# Tuning a minibinder against an HPt domain-containing protein from Bordetella ansorpii

Target sequence: MPMPPPPGGQADSPSHDQPGLAMLDLPRLRGICPDAAQLNRLLILAREHLHSDLVRMRAALERGDAVAAAERVHHIKGAACMLCRAGDGLLGQLDAARAAMLGCVTMPVIADEVKLMEDGLLKLDLQLLAALHGPAA

Starting binder: NNVEELLKELEEKSGPSGVYLMFKLIKQEREIKGEEKAYRILKRFVKDVLGDNVSEKEIEEVADVIFEELQ

Structure prediction before any mutation:
């Protein structure tokens, strides 16, 4: 699930750290890891963790193991809590997807919640990637 | 007992996966930059999670317990 970065040289500065745009809480993470190399290693670990858990979640769903899939989503939520701003909507999407997995065994019923959660995780992953490629880390 | 309560709070607020990511970073930093730099990251993480309600001494006590466990 690697996503390509947006092309460099886009039109100007759409949102210089606008609070409503960022899921990823870079200022808080910089407080924990003020060294750019340390922060980059954390961001790389986060992307690897999210990717691995998504692969495992999808594999569990394909074999009909909704409990194992829900466990992966719960694990992803822990990482999202560390990475994201408080109150970000992704946390609710993760909760909703997990609840659907635990309350229903069929793929079509679960699919809508999984899609919403995956769209949110894609957005987070793109912000992680942008932070790794930006001039300031 | 106060450290024990703070460790429980840290676990509840971070969740297992947030702790997992941070511990992996700390172990990498220990190997790359040595124990002092790794310990500083751990202290900042503990402070970030537990927030303004804890003193620097309490942060150090919690971080010391965790850092010992990571060895």

The target site is mostly helical. Its hydrophobic surface includes I32, L42, L45, A46, A79 and M82, accompanied by the polar Q38, H49 and H75 and the positively charged R28 and R41. The 71-residue binder meets it with helices 2 and 3.

All structures and outcomes here are computed predictions that no experiment has verified. Mutations are always in the binder, and each mutant is compared with the template, the best design so far, which changes only where stated.

## Mutant 1

Problem. What do Q28W and E29K, both in helix 2, do to the starting design?

Solution. They bring a large predicted loss, with no reliable pose. In the template, Q28 rests on target L45, while E29 hydrogen-bonds to target Q38 and forms a salt bridge with target R41. Lysine probably turns that attraction into repulsion, though the bulky tryptophan may also contribute.

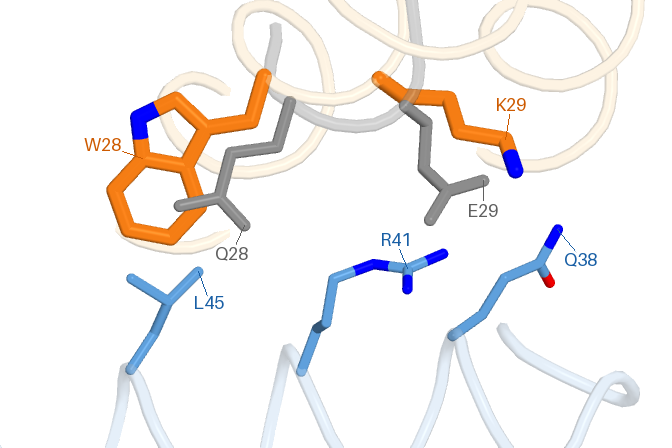
E29K and Q28W near target Q38, R41 and L45, with old side chains gray, new ones orange and target residues blue. These views use one predicted model apiece and draw its polar contacts as dashes; some don't hold up in repeat predictions, and the text doesn't count them.

## Mutant 2

Problem. How do S17D and L21F, earlier in helix 2, affect binding?

Solution. Predicted binding is about unchanged. D17 gives up serine's hydrogen bonds to target H49 and the H75 backbone, and sits near the like-charged target D53. F21 keeps leucine's contacts and adds target L42 and L83. Extra packing may offset the poorer polar fit.

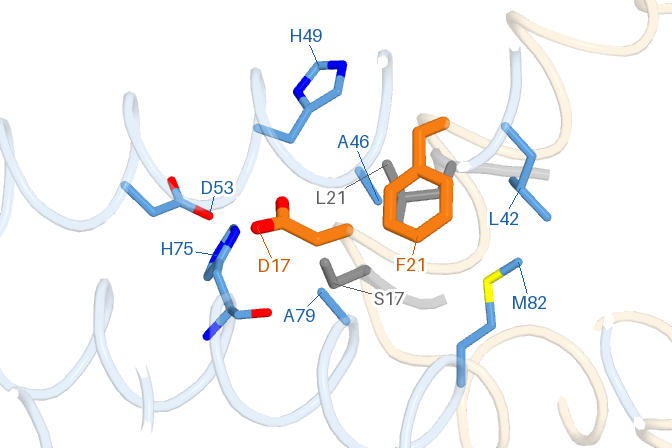
L21F and S17D among target L42, H49, D53 and H75.

## Mutant 3

Problem. What follows from S17Y and Q28Y?

Solution. The mutant is predicted to bind much more weakly and cannot be placed with confidence. S17 lies against target H75, G78 and A79, where an aromatic ring may not fit. The tyrosine replacing Q28, beside target L45, could also be responsible.

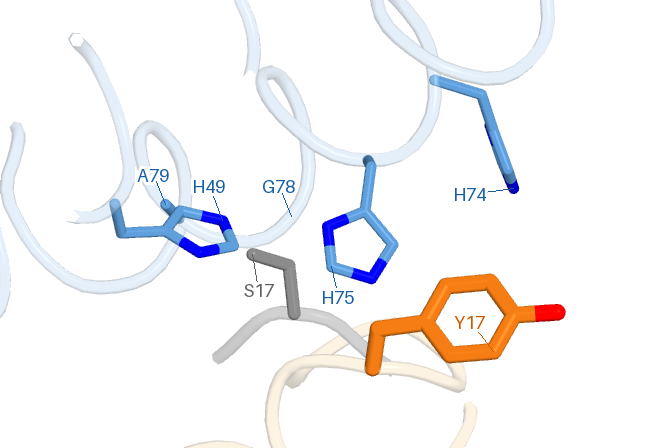
S17Y beside target H49, H75, G78 and A79.

## Mutant 4

Problem. How does the template respond to S17I and M22F?

Solution. The predicted loss is large. I17 still touches target H75, but loses serine's hydrogen bonds and its packing against target G78 and A79. F22 trades target M82 for C33, and binder F45 leaves target I32. Either larger side chain may keep the helix from seating closely.

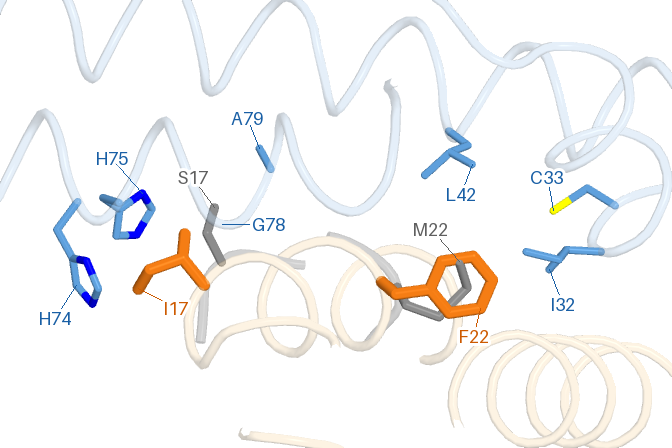
S17I and M22F with target I32, C33, L42 and H75.

## Mutant 5

Problem. What is the effect of L25V with Q28R?

Solution. Much weaker binding is predicted, and the pose is uncertain. Template L25 lies against target R41 and L42. Valine is shorter and less suited to a helix, while the new arginine may bring positive charge near target R41. Their effects cannot be separated here.

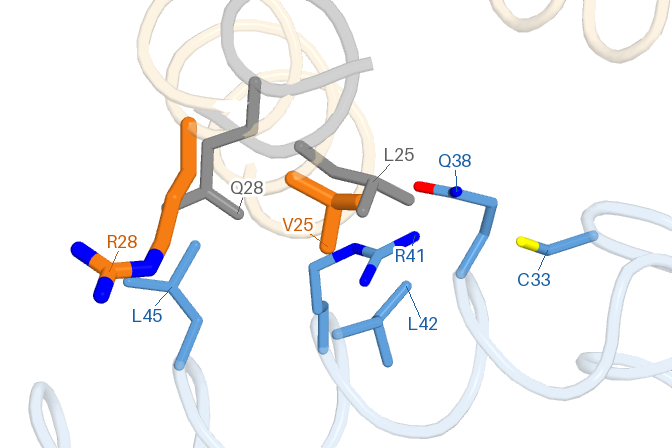
L25V and Q28R near target R41, L42 and L45.

## Mutant 6

Problem. What happens with P16T and S17G in helix 2?

Solution. This mutant is predicted to bind more tightly and becomes the template. P16 has no steady target contact; T16 grazes target H75, and G17 only brushes target H75, G78 and A79, without serine's hydrogen bonds. Binder Y20 now reaches target H75, and binder K24 replaces L21 against target H49. Removing the side chain at 17, or the rigid proline, may let the helix settle differently.

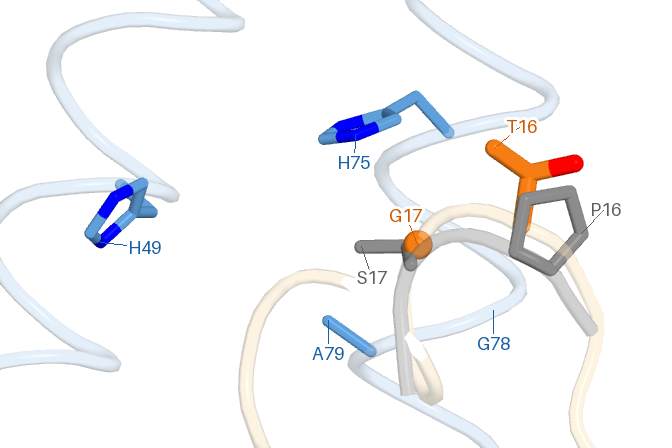
S17G and P16T beside target H49, H75, G78 and A79.

## Mutant 7

Problem. How do Y20D in helix 2 and I41V in helix 3 change binding?

Solution. They give a large predicted gain, and both enter the template. Where Y20 leans on target H49 and H75, D20 hydrogen-bonds to H75. V41 trades isoleucine's packing against target Q38 for light contact with target I32, C33 and Q38. Binder L21 regains target H49, while binder M22 loses target I32. A compact hydrogen-bond acceptor plausibly suits the histidine better than a large ring, but neither mutation is tested alone.

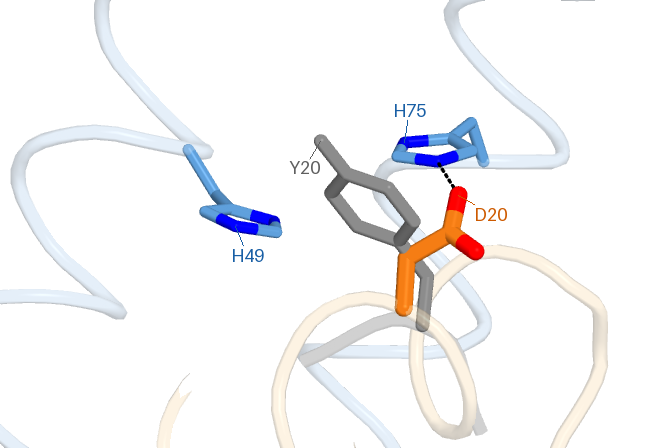
Y20D next to target H49 and H75.

## Mutant 8

Problem. What results from D20Y together with E29Q?

Solution. A large loss is predicted, and no dependable pose emerges. Restoring tyrosine removes the aspartate that bonds to target H75. Glutamine at 29 can still form hydrogen bonds, but lacks the charge to pair with target R41. Either missing carboxylate could matter.

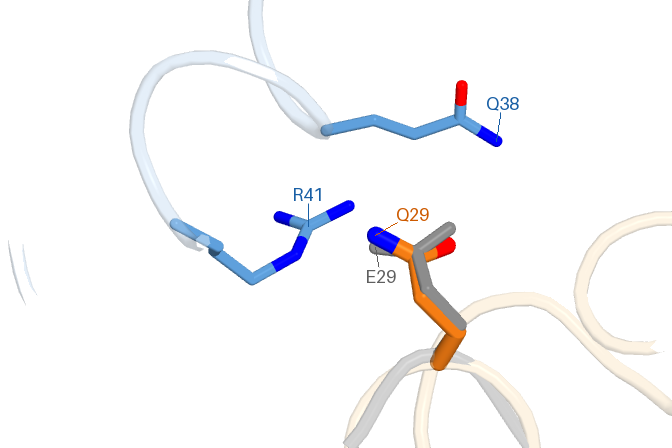
E29Q next to target Q38 and R41.

## Mutant 9

Problem. How does the helix 2 pair L21F and I32M fare?

Solution. It is predicted to bind more weakly. F21 keeps most of leucine's partners but exchanges target M82 for L83. Binder M32 rests on target R41, just as isoleucine does. These modest contact changes do not clearly explain the loss.

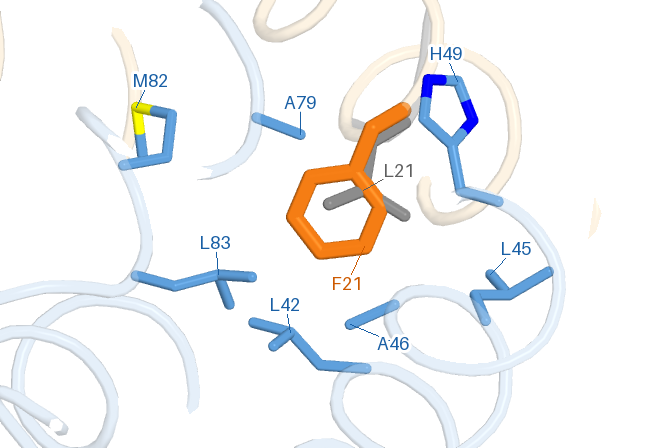
L21F among target L42, L45, H49, M82 and L83.

## Mutant 10

Problem. What if L21F comes with E29K instead?

Solution. The predicted loss is large, and the binder has no trustworthy placement. Lysine removes the acidic partner of target R41. Because L21F retains a pose in mutants 2 and 9, and mutant 1 also loses its pose with E29K, the charge reversal is the likelier cause.

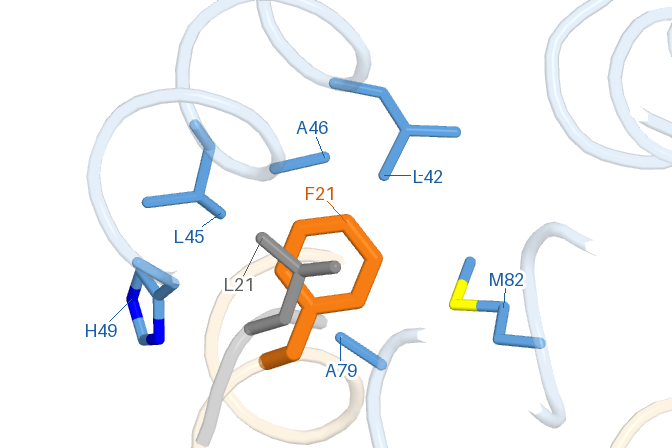
L21F near target L42, L45, A46, H49 and M82.

## Mutant 11

Problem. What do L21M and L25A do together?

Solution. Predicted binding stays about level, so neither is kept. M21 leaves target L42 and L45 for A79 and L83, while A25 loses target R41 and only skims the two leucines. Binder Q28 shifts from target L45 to R41. A new hydrogen bond from the binder's G17 backbone to target H49, and D20 packing against target H75, may compensate for the smaller side chain at 25.

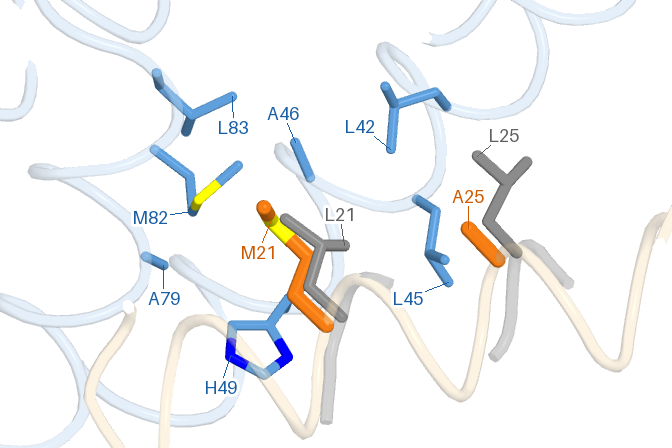
L21M and L25A with target L42, L45, A79, M82 and L83.

## Mutant 12

Problem. What is the outcome of G17A with L25V?

Solution. The mutant is predicted to bind much more weakly. A17 presses on target H75 and G78, and V25 does not reach target R41. Binder D20 loses its hydrogen bond to target H75, while binder L21 and K24 lose target L42 and L45, respectively. The added methyl at 17 may displace the helix. Since mutant 11 tolerates alanine at 25, any harm from valine probably reflects its branching more than its size.

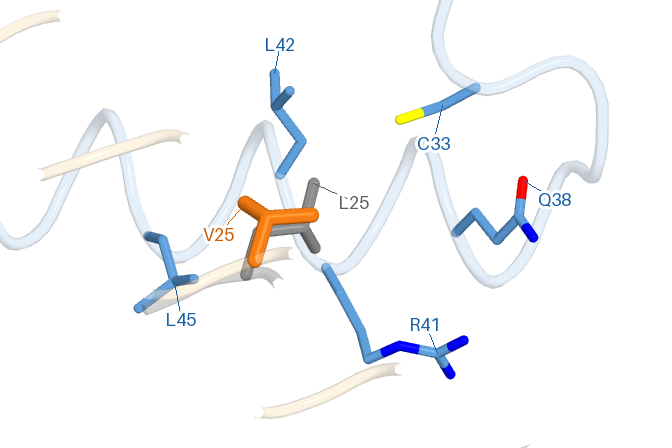
L25V near target Q38, R41, L42 and L45.

## Mutant 13

Problem. How does binding respond to L21V and, in helix 3, D48Y?

Solution. Weaker binding is predicted. The shorter V21 no longer reaches target L42. Y48 still lies against target R28 and I32, but the salt bridge to R28 becomes a hydrogen bond. Either change could outweigh the new packing of binder D20 on target H75.

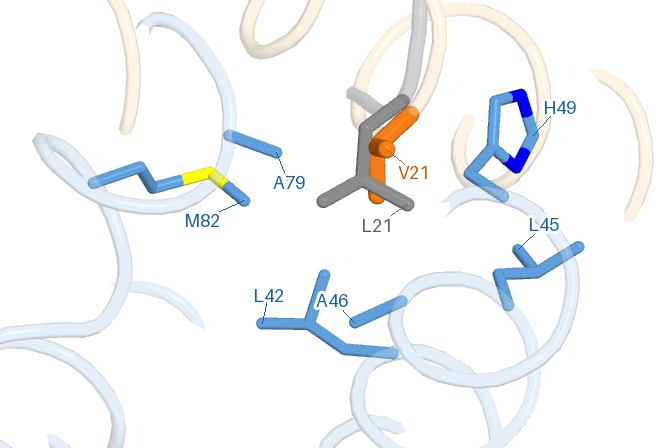
L21V among target L42, L45, A46, H49 and M82.

## Mutant 14

Problem. What comes of G18A in helix 2 and F45L in helix 3?

Solution. The result is a large predicted loss. G18 sits lightly over target G78, A79 and M82, whereas alanine packs against G78 and M82. Binder L45 keeps target M82 and adds target I32, but binder M22 loses M82. The methyl at 18 may act as a wedge, though removing the ring at 45 could also matter.

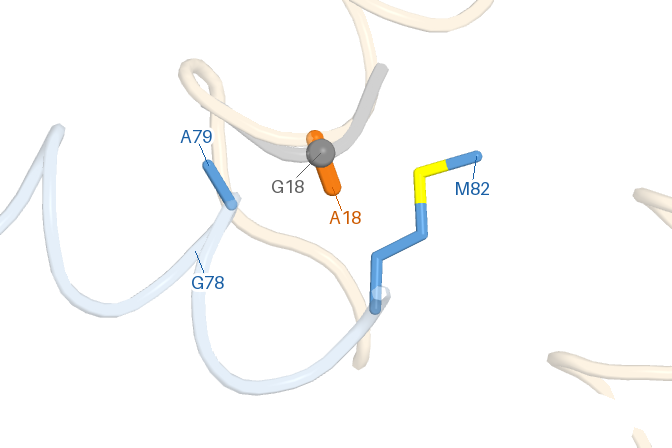
G18A facing target G78, A79 and M82.

## Mutant 15

Problem. What is the effect of Q28S with K37I, in helix 3?

Solution. Little change is predicted, and the template stands. S28 gives up target L45 and only grazes target R41. Binder position 37 hardly meets target Q38 as either lysine or isoleucine. Both positions appear peripheral.

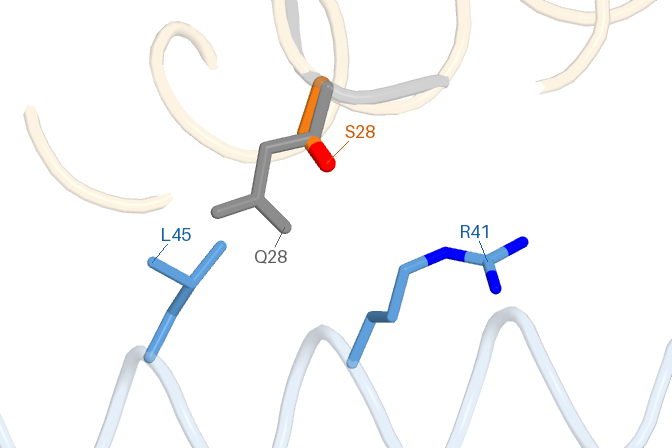
Q28S beside target R41 and L45.

## Mutant 16

Problem. How do L21D and V41S fare?

Solution. Binding is predicted to be far weaker, with no settled pose. Template L21 nestles among target L42, L45, A46, H49 and M82, and burying a charge in that largely hydrophobic patch is probably costly. Serine also makes binder position 41, near target I32 and C33, more polar.

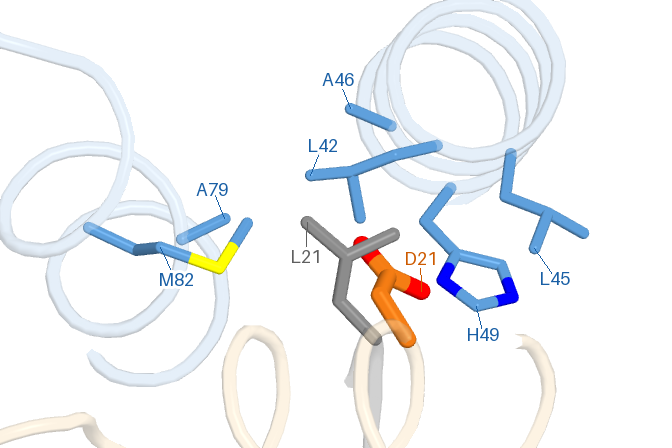
L21D among target L42, L45, A46, H49 and M82.

## Mutant 17

Problem. What if L21D is paired with F45Y?

Solution. Again the predicted loss is large and the pose unresolved. Tyrosine adds a hydroxyl to a ring that contacts target M82 in the template. The aspartate shared with mutant 16 is the simpler explanation, although it is never tested alone.

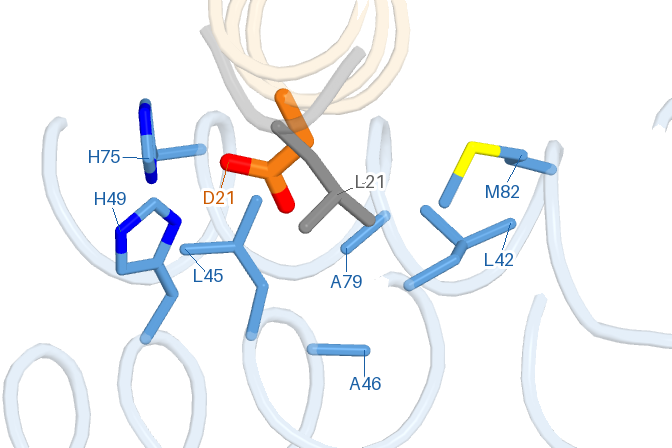
L21D near target L42, L45, H49, H75 and M82.

## Mutant 18

Problem. What happens with L25S and E29M?

Solution. The mutant is predicted to bind more weakly. S25 only brushes target L42 and L45. M29 still touches target Q38 but loses both the hydrogen bond to it and the salt bridge to target R41. New contacts may soften the loss: binder K33 forms a salt bridge with target D35 and lies against Q38, and binder V41 packs against target C33.

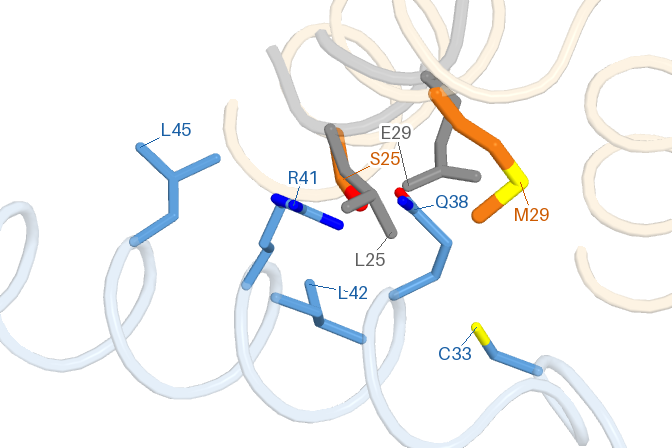
L25S and E29M with target Q38, R41, L42 and L45.

## Mutant 19

Problem. What do L21G and K33R, both in helix 2, do?

Solution. They produce a large predicted loss and leave the pose in doubt. Glycine removes the side chain that fills the target's hydrophobic patch and tends to destabilize helices. K33R preserves the charge at a position that scarcely touches target R41, so L21G is the likelier cause.

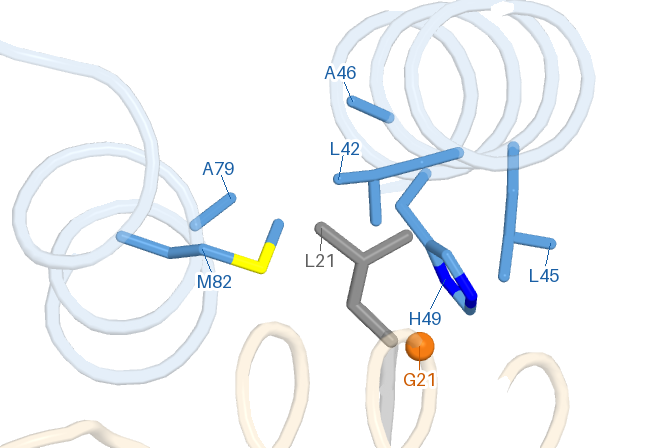
L21G facing target L42, L45, A46, H49 and M82.

## What this target wants

The best design is mutant 7, which carries P16T, S17G, Y20D and I41V and is predicted to bind much more tightly than the starting binder.

Final sequence: NNVEELLKELEEKSGTGGVDLMFKLIKQEREIKGEEKAYRVLKRFVKDVLGDNVSEKEIEEVADVIFEELQ

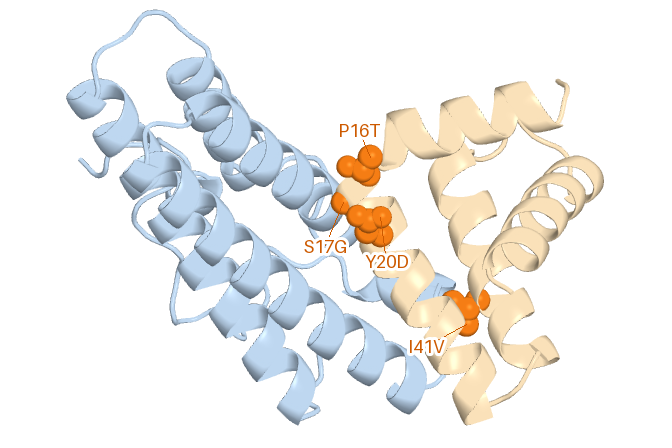
The final complex, with the target pale blue, the binder pale orange and side chains that differ from the start as orange spheres.

Because mutations come in pairs, preferences at single positions are inferences. The predictions favor a hydrophobic center on binder helix 2, with L21 in the patch around target L42, A46 and M82, and L25 alongside. Binder M22 and, from helix 3, F45 also cover target M82. Methionine at 21 with alanine at 25 is tolerated.

Around this center, they favor acidic binder residues: D20 for target H75, E29 for target Q38 and R41, and D48 for target R28. Glycine is favored at binder positions 17 and 18, where the helix passes close to target G78 and A79.

The predictions argue most against aspartate or glycine at binder position 21 and lysine at 29. Valine at 25, large residues at 28 and added hydrophobic bulk at 17 or 18 also accompany large predicted losses.